# Mutating a minibinder at the strand surface of FKBP2

The surface covered by this binder consists mainly of strands and adjoining loops on the peptidyl-prolyl cis-trans isomerase FKBP2. Glycine, valine and isoleucine lie at its centre, bordered by lysines, arginines and a few acidic side chains. The binder was a helical miniprotein of 90 residues.

Target sequence: MRLSWFRVLTVLSICLSAVATATGAEGKRKLQIGVKKRVDHCPIKSRKGDVLHMHYTGKLEDGTEFDSSLPQNQPFVFSLGTGQVIKGWDQGLLGMCEGEKRKLVIPSELGYGERGAPPKIPGGATLVFEVELLKIERRTEL

Starting binder sequence: MKLEEMKKKFSKEDLLILVEKVKEKLENMSPEEIEENGEYLYFDIINEDKELAKVFEGHFDMAEEFVKYLVKLYKEDRKKFEEILKELEQ

This is the structural model for those sequences.
Amino acid sequence: MRLSWFRVLTVLSICLSAVATATGAEGKRKLQIGVKKRVDHCPIKSRKGDVLHMHYTGKLEDGTEFDSSLPQNQPFVFSLGTGQVIKGWDQGLLGMCEGEKRKLVIPSELGYGERGAPPKIPGGATLVFEVELLKIERRTEL
Amino acid sequence: MKLEEMKKKFSKEDLLILVEKVKEKLENMSPEEIEENGEYLYFDIINEDKELAKVFEGHFDMAEEFVKYLVKLYKEDRKKFEEILKELEQ
Repeated sequence: MRLSWFRVLTVLSICLSAVATATGAEGKRKLQIGVKKRVDHCPIKSRKGDVLHMHYTGKLEDGTEFDSSLPQNQPFVFSLGTGQVIKGWDQGLLGMCEGEKRKLVIPSELGYGERGAPPKIPGGATLVFEVELLKIERRTEL
Repeated sequence: MKLEEMKKKFSKEDLLILVEKVKEKLENMSPEEIEENGEYLYFDIINEDKELAKVFEGHFDMAEEFVKYLVKLYKEDRKKFEEILKELEQ
């Protein structure tokens, strides 16, 4: 089992490098979620299907800002967990209280992938967002 | 962010708990894991310890920068890392 694979890899040294790269590349980078401001009175927490009103600032790892809702003071409004936003937002904004602030570290697999979002977001970029949840709209009349 | 600035905002006891948790996590990480994930170690700590997260919440960016500094010391100057621990234990 392992021996046959090993001998093939020895003949193809590039394949050995690819295996090491795949191990490192698939690795260990996960969505990181940090609560910067907790809210003690939290009667409802965000869930899939909620419409969220958010302020955000997005930066690359080097601190370069690529987007923010703050300059226009216009909250971004979207449906959570429905694919309207990058996967890191759909995952990282679950269970959030109104008034809560979070810092998200989003690996490229949960962001814009290898393609990026030119010109501001290069391929493979890790994204750092600071977000504030302003309002949850929930429509559960059944 | 260095120890003296942190001591202006936090008790020695709370800082000791934080530094001990950083040390514990780093000791259980391979060098490769430290290079990949050490930069965001503060996130792991506060997600595992809600009491500690409350202590540092009002100064999240300070605490995050301090942990990044500690990780750098652990990699590059273990003596200085241990000196910080000794100072906090006094």

All structures and changes in binding described here were computed, not measured.

In the starting model, binder residues Y40, F43 and F60 lay across the target strands, N47 and E57 formed hydrogen bonds to the target backbone, and D61 and E64 paired with target lysines. Each candidate was made from the running best, initially the starting design, and compared with it. Below, target residues are identified as such, and all others belong to the binder.

## Candidate 1: F60D and E64K

Together, F60D and E64K were predicted to be strongly deleterious. In helix 6, F60 had covered target G34, V35, K36 and K103, while E64 formed a salt bridge with that same K103. The candidate could not be placed reliably on the target. Losing the ring and putting a positive charge opposite a lysine were both plausible causes.

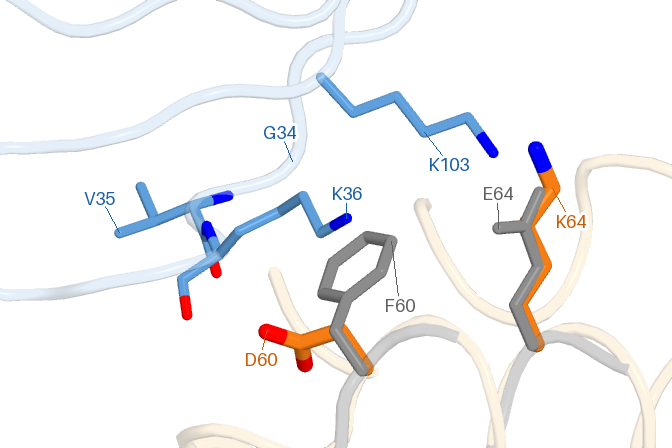
F60D and E64K overlaid on the earlier pose, with old side chains in gray, new ones in orange and target G34, V35, K36 and K103 in blue. The close-ups each come from a single predicted structure, whose polar contacts are dashed; the text counts only contacts that most of the models share.

## Candidate 2: F43Y and F60V

Predicted binding was greatly reduced by F43Y with F60V. F43, in helix 4, had rested against target Q32, I33, G34, K103 and V105. No dependable complex emerged. Tyrosine preserves an aromatic ring whereas valine is much smaller, making F60V the likelier cause.

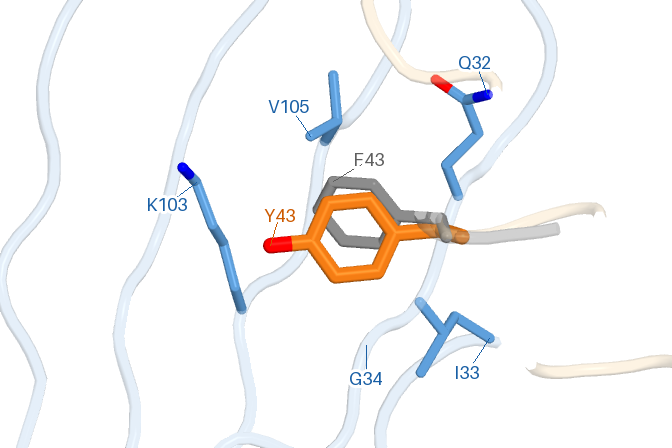
F43Y with target Q32, I33, G34, K103 and V105.

## Candidate 3: E20L and N37A

The pairing of E20L and N37A was predicted to be highly deleterious. E20, in helix 2, had no lasting contact with the target, and N37, in helix 3, only grazed target K28 and R29. These sparse contacts did not explain why the binding mode became uncertain.

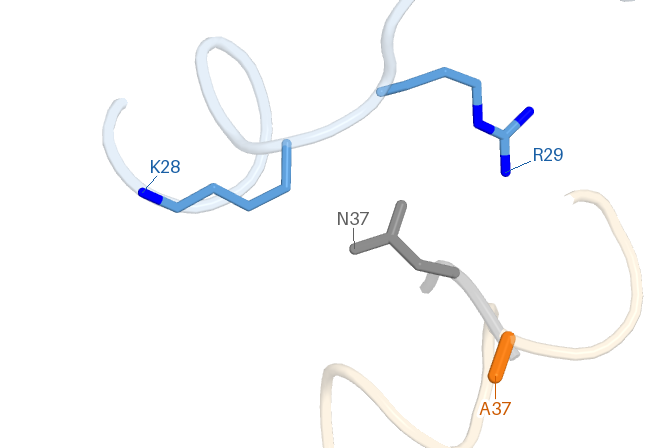
N37A overlaid on the earlier pose, near target K28 and R29.

## Candidate 4: E20L and K54R

Predicted binding was improved by E20L with K54R. In helix 5, K54 had only brushed target R38, but R54 formed a salt bridge with target D40. Arginine's long reach and broad charged group may have made that pairing easier. L20, like E20, made no stable contact, although its contribution was not isolated. Both mutations entered the running best.

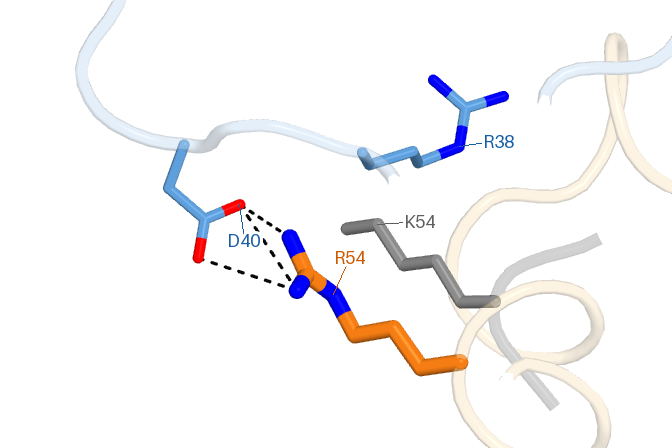
K54R with target R38 and D40.

## Candidate 5: E57Q and F60V

With E57Q and F60V, predicted binding was sharply reduced. E57, in helix 5, had leaned on target K37 and hydrogen-bonded to the backbone of target R38. Glutamine removed a negative charge beside these basic residues, while valine again removed the ring at position 60. Either could explain why no reliable arrangement was found.

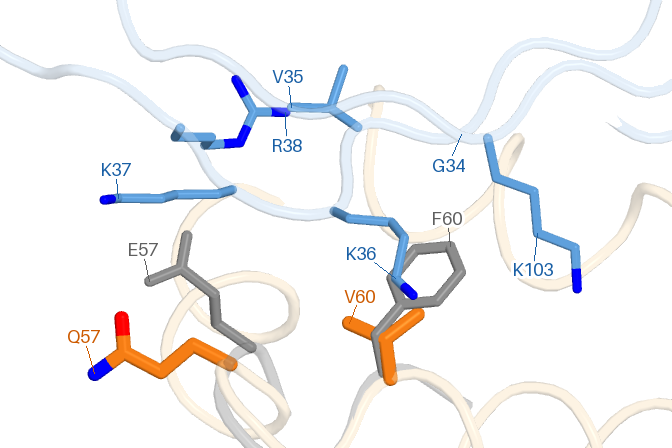
E57Q and F60V overlaid on the earlier pose, with target G34 through R38 and K103.

## Candidate 6: Y40L, N47W and F60D

Combining Y40L, N47W and F60D was predicted to be severely deleterious. The loop residue Y40 had lain against target Q32 and V105, and N47, in helix 4, had hydrogen-bonded to the backbone of target I33. The new contacts were uncertain. Bulky tryptophan may have fitted poorly in place of a small amide, but the rings at positions 40 and 60 were also gone.

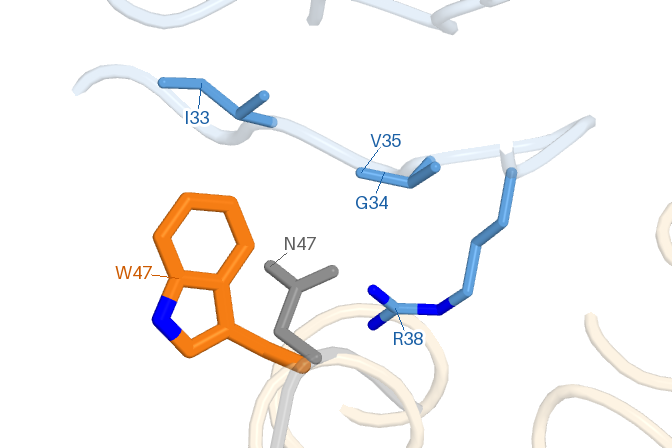
N47W overlaid on the earlier pose, with target I33, G34, V35 and R38.

## Candidate 7: N37L and R54K

N37L and the reversion R54K greatly reduced predicted binding. In the running best, N37 hydrogen-bonded to target Q32, which a leucine side chain cannot do. K54 rested against target R38 without bridging to target D40. The binder also shifted, gaining a hydrogen bond from Y40 to target E61 and losing one from the I46 backbone to target R38. The cost may therefore have been spread across the interface.

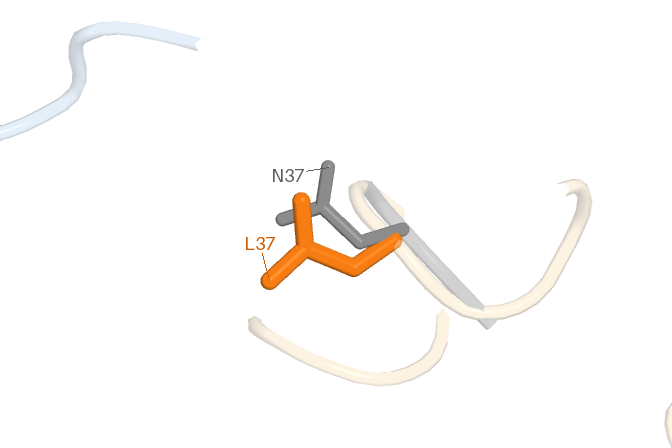
N37L, with the old binder overlaid on the new pose.

## Candidate 8: E36R and D61N

E36R with D61N was predicted to be deleterious. In helix 3, E36 had skimmed target K28 and R29, whereas R36 met target G27 and made a backbone hydrogen bond with target R29. In helix 6, N61 lost the salt bridge to target K36, though it also removed a negative charge near target E130.

As the binder shifted, Y40 bonded to target E61 and E57 paired with target R38, but R54 approached that same positive residue, and N37 and I46 lost their hydrogen bonds. The losses apparently outweighed the gains.

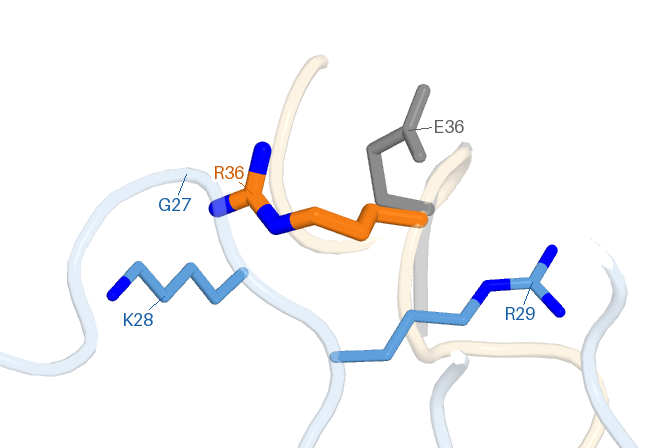
E36R with target G27, K28 and R29, the old binder overlaid on the new pose.

## Candidate 9: F43Y, I46R and F60P

Predicted binding was heavily reduced by F43Y, I46R and F60P, and the complex was poorly defined. The backbone of I46, in helix 4, had bonded to target R38, so arginine here may have brought like charges together. Proline at position 60 removed the aromatic surface and could also have distorted helix 6.

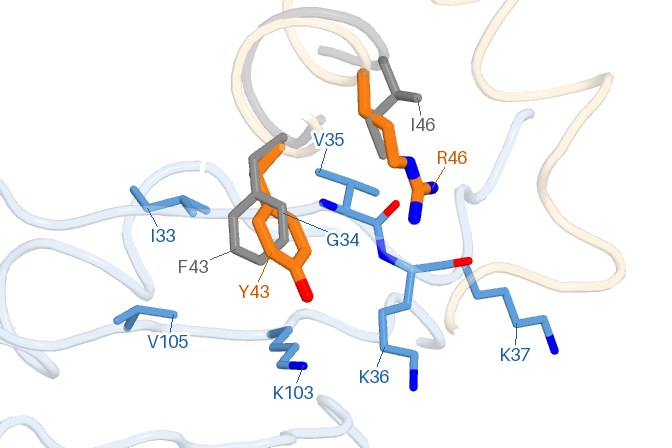
F43Y and I46R overlaid on the earlier pose, with target I33 through K37, K103 and V105.

## Candidate 10: I46T and A53G

Together, I46T and A53G were predicted to be beneficial. T46 kept the backbone hydrogen bond to target R38, and G53, in helix 5, touched that arginine as lightly as alanine had. The new contact came from K50, which settled against target R38. The smaller side chains may have made room for this, and both were carried forward.

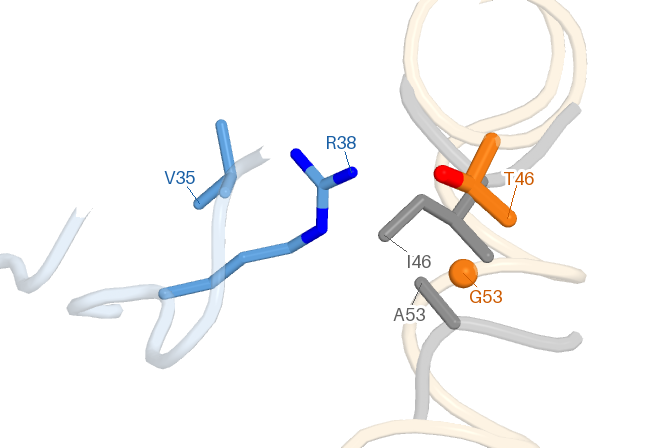
I46T and A53G with target V35 and R38.

## Candidate 11: K2S, E39P and T46I

K2S, E39P and T46I left predicted binding essentially unchanged. Loop position 2 had no persistent target contact either way. P39, also in a loop, removed a negative charge near target E61, and I46 retained the backbone bond to target R38. The binder shifted, and Y40 gained a hydrogen bond to target E61. Threonine thus seemed dispensable, unless opposing effects cancelled. The running best was retained.

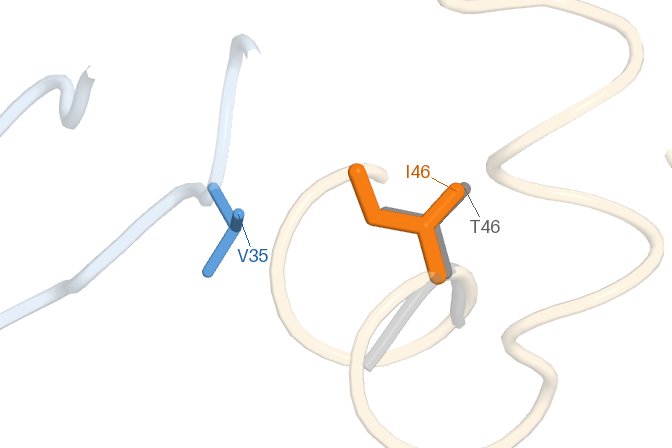
T46I with target V35, the old binder overlaid on the new pose.

## Candidate 12: N28Q, E32K and G58E

The set N28Q, E32K and G58E was predicted to be strongly deleterious. These positions, in helix 2, helix 3 and a loop respectively, had no consistent target contacts to explain the loss of a reliable complex. One possibility is that the loop needed glycine's backbone flexibility.

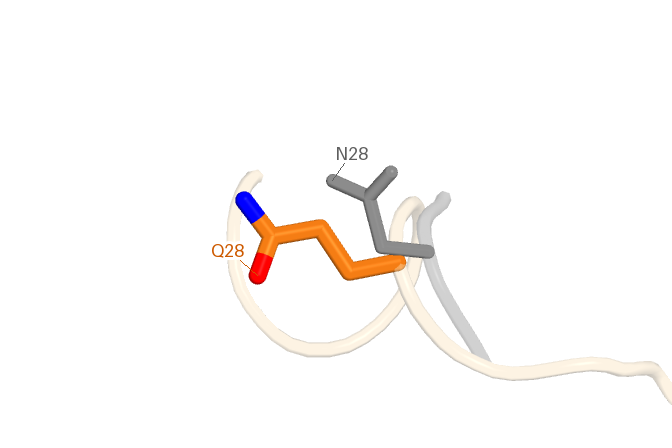
N28Q overlaid on the earlier pose.

## Candidate 13: N37T, E39L and E57R

With N37T, E39L and E57R, predicted binding was greatly reduced, and the binder's placement became uncertain. N37 had bonded to target Q32 and the backbone of target K30, which shorter threonine might not reach. E57R put a positive charge beside target K37 and R38. Either could have outweighed any relief from removing the charge of E39 near target E61.

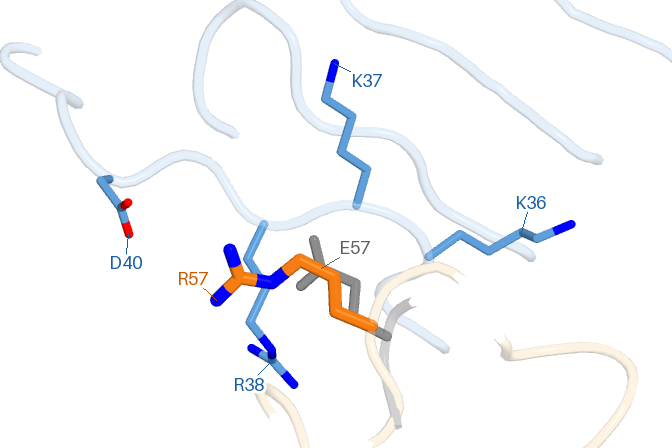
E57R overlaid on the earlier pose, with target K36, K37, R38 and D40.

## Candidate 14: N47R and F60M

N47R plus F60M was predicted to be highly deleterious. R47 preserved the hydrogen bond to the backbone of target I33 but brought its charge close to target K30. M60 still covered target G34 and K36, yet no longer reached target V35 or K103, and F43 lost contact with target V105. Repulsion and thinner packing probably both contributed.

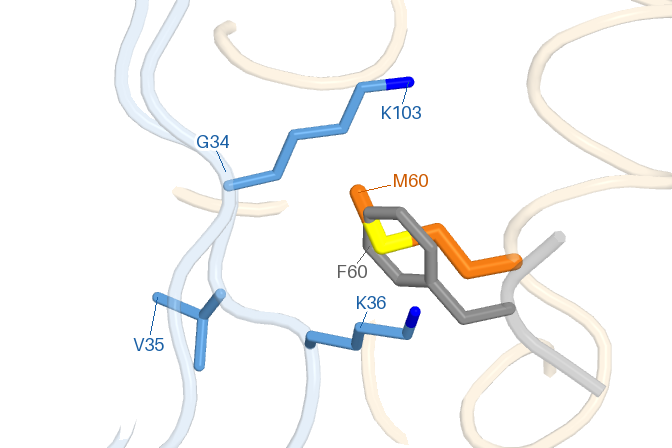
F60M with target G34, V35, K36 and K103.

## Candidate 15: F43I, N47W and F60Q

F43I, N47W and F60Q sharply reduced predicted binding, leaving no trustworthy model of the contacts. Both rings that had covered target G34 were removed, along with the amide that bonded to target I33. Glycine leaves a strand's backbone exposed, and flat rings may cover it better than branched or flexible side chains.

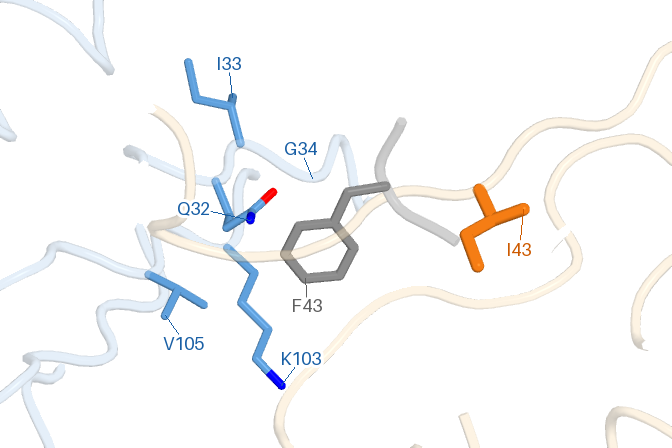
F43I overlaid on the earlier pose, with target Q32, I33, G34, K103 and V105.

## Candidate 16: F43Y and R54K

F43Y with R54K was predicted to be about neutral, and neither was kept. Y43 covered the same target residues as phenylalanine, and this time K54 maintained the salt bridge to target D40. D61 gained a bridge to target K103, while K50 lost contact with target R38. This tolerance suggested that the accompanying mutations were responsible for the losses in candidates 2 and 9, and perhaps 7.

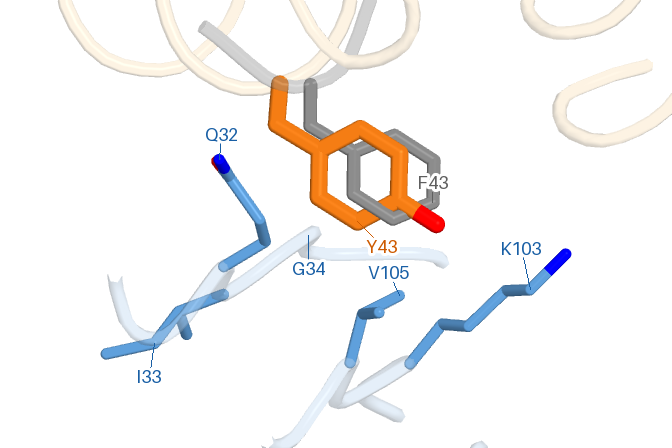
F43Y beside target Q32, I33, G34, K103 and V105.

## Candidate 17: N37D and F60D

The combination of N37D and F60D was predicted to be severely deleterious. Aspartate lacks the hydrogen-bond donor that N37 may have used with target K30 or Q32, and it cannot reproduce the broad nonpolar face of F60. The binder had no well-defined position, so the nearby target lysines apparently did not compensate.

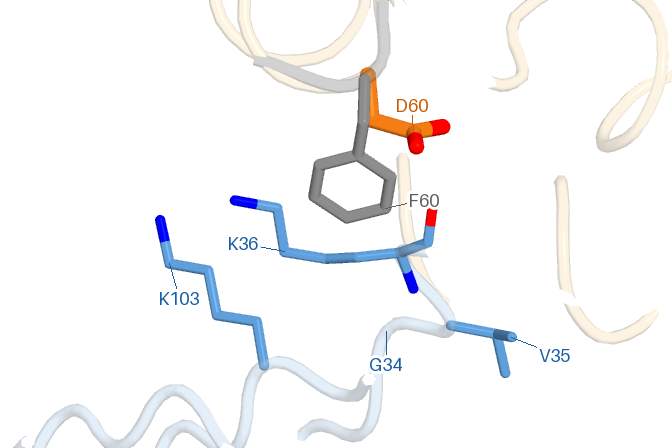
F60D overlaid on the earlier pose, with target G34, V35, K36 and K103.

## Candidate 18: N28Q, F43Y and K50P

Predicted binding was improved by N28Q, F43Y and K50P, and all three joined the running best. Q28 stayed clear of the target, Y43 kept the ring's contacts, and P50, in helix 5, lay against target R38 as lysine had. E36 lost its packing with target K28. The contacts offered no clear explanation, but proline may have steadied the local backbone or helped by removing a positive charge beside target R38.

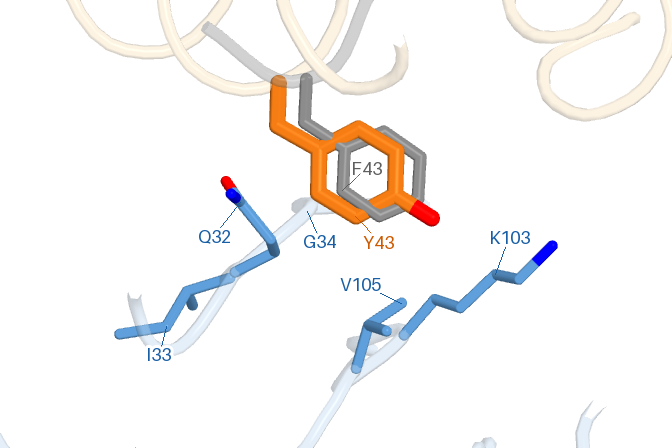
F43Y among target Q32, I33, G34, K103 and V105.

## Candidate 19: D44E and P50V

D44E with P50V was predicted to be deleterious and was not kept. D44, in helix 4, had formed a salt bridge with target K30, which the longer glutamate did not maintain despite having the same charge. V50 still rested against target R38. The lost bridge was the visible explanation, although proline's rigidity may also have mattered.

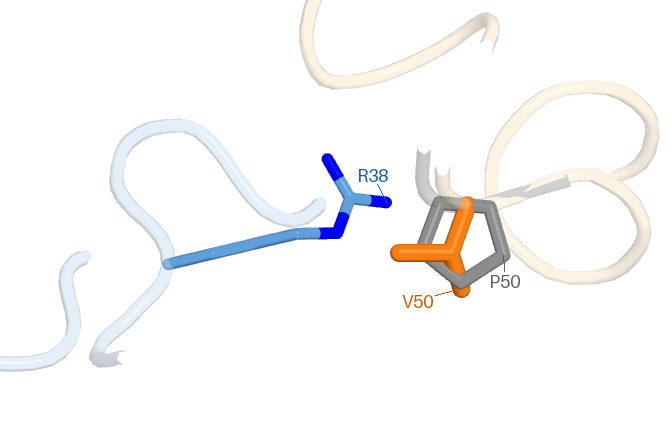
P50V with target R38.

## The final design

Candidate 18 was the overall best, carrying E20L, N28Q, F43Y, I46T, K50P, A53G and K54R. Its predicted binding was greatly improved over the start, and its interface was modelled with confidence.

Final binder sequence: MKLEEMKKKFSKEDLLILVLKVKEKLEQMSPEEIEENGEYLYYDITNEDPELGRVFEGHFDMAEEFVKYLVKLYKEDRKKFEEILKELEQ

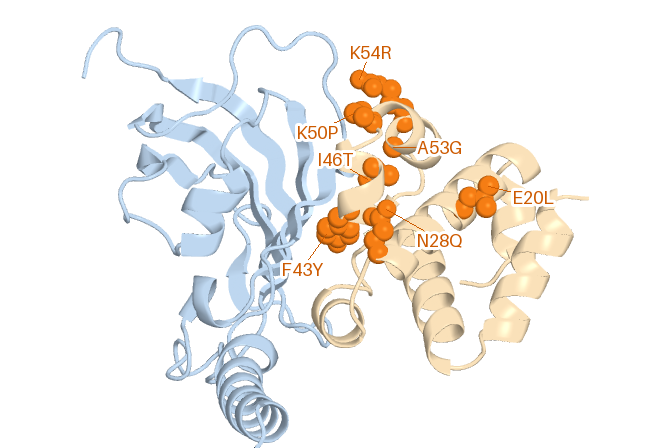
The final complex, with the target in pale blue, the binder in pale orange and side chains that differ from the start as orange spheres.

## What this target wants from a binder

Because mutations came in groups, the preferences at individual positions are inferences. The predictions favored an aromatic centre over target Q32 through K36, K103 and V105: tyrosine at binder position 40, phenylalanine or tyrosine at 43, and phenylalanine at 60. Small amides flanked it, with N37 bonding to target K30 and Q32, and N47 to the backbone of target I33. Every candidate that replaced N37, N47 or F60 had greatly reduced predicted binding.

Around this centre, the predictions favored complementary charges: D44 for target K30, D61 and E64 for target K36 and K103, and E57 beside target K37 and R38. Position 54 suited a basic residue that could reach target D40, which arginine did more consistently than lysine. Near target R38, the compact residues T46, P50 and G53 appeared in the favored combinations.

The predictions argued against removing the central rings, placing bulky residues at binder position 47, lengthening D44 or neutralizing D61. They also disfavored positive charges at binder positions 47, 57 and 64, which face the target's own lysines and arginines.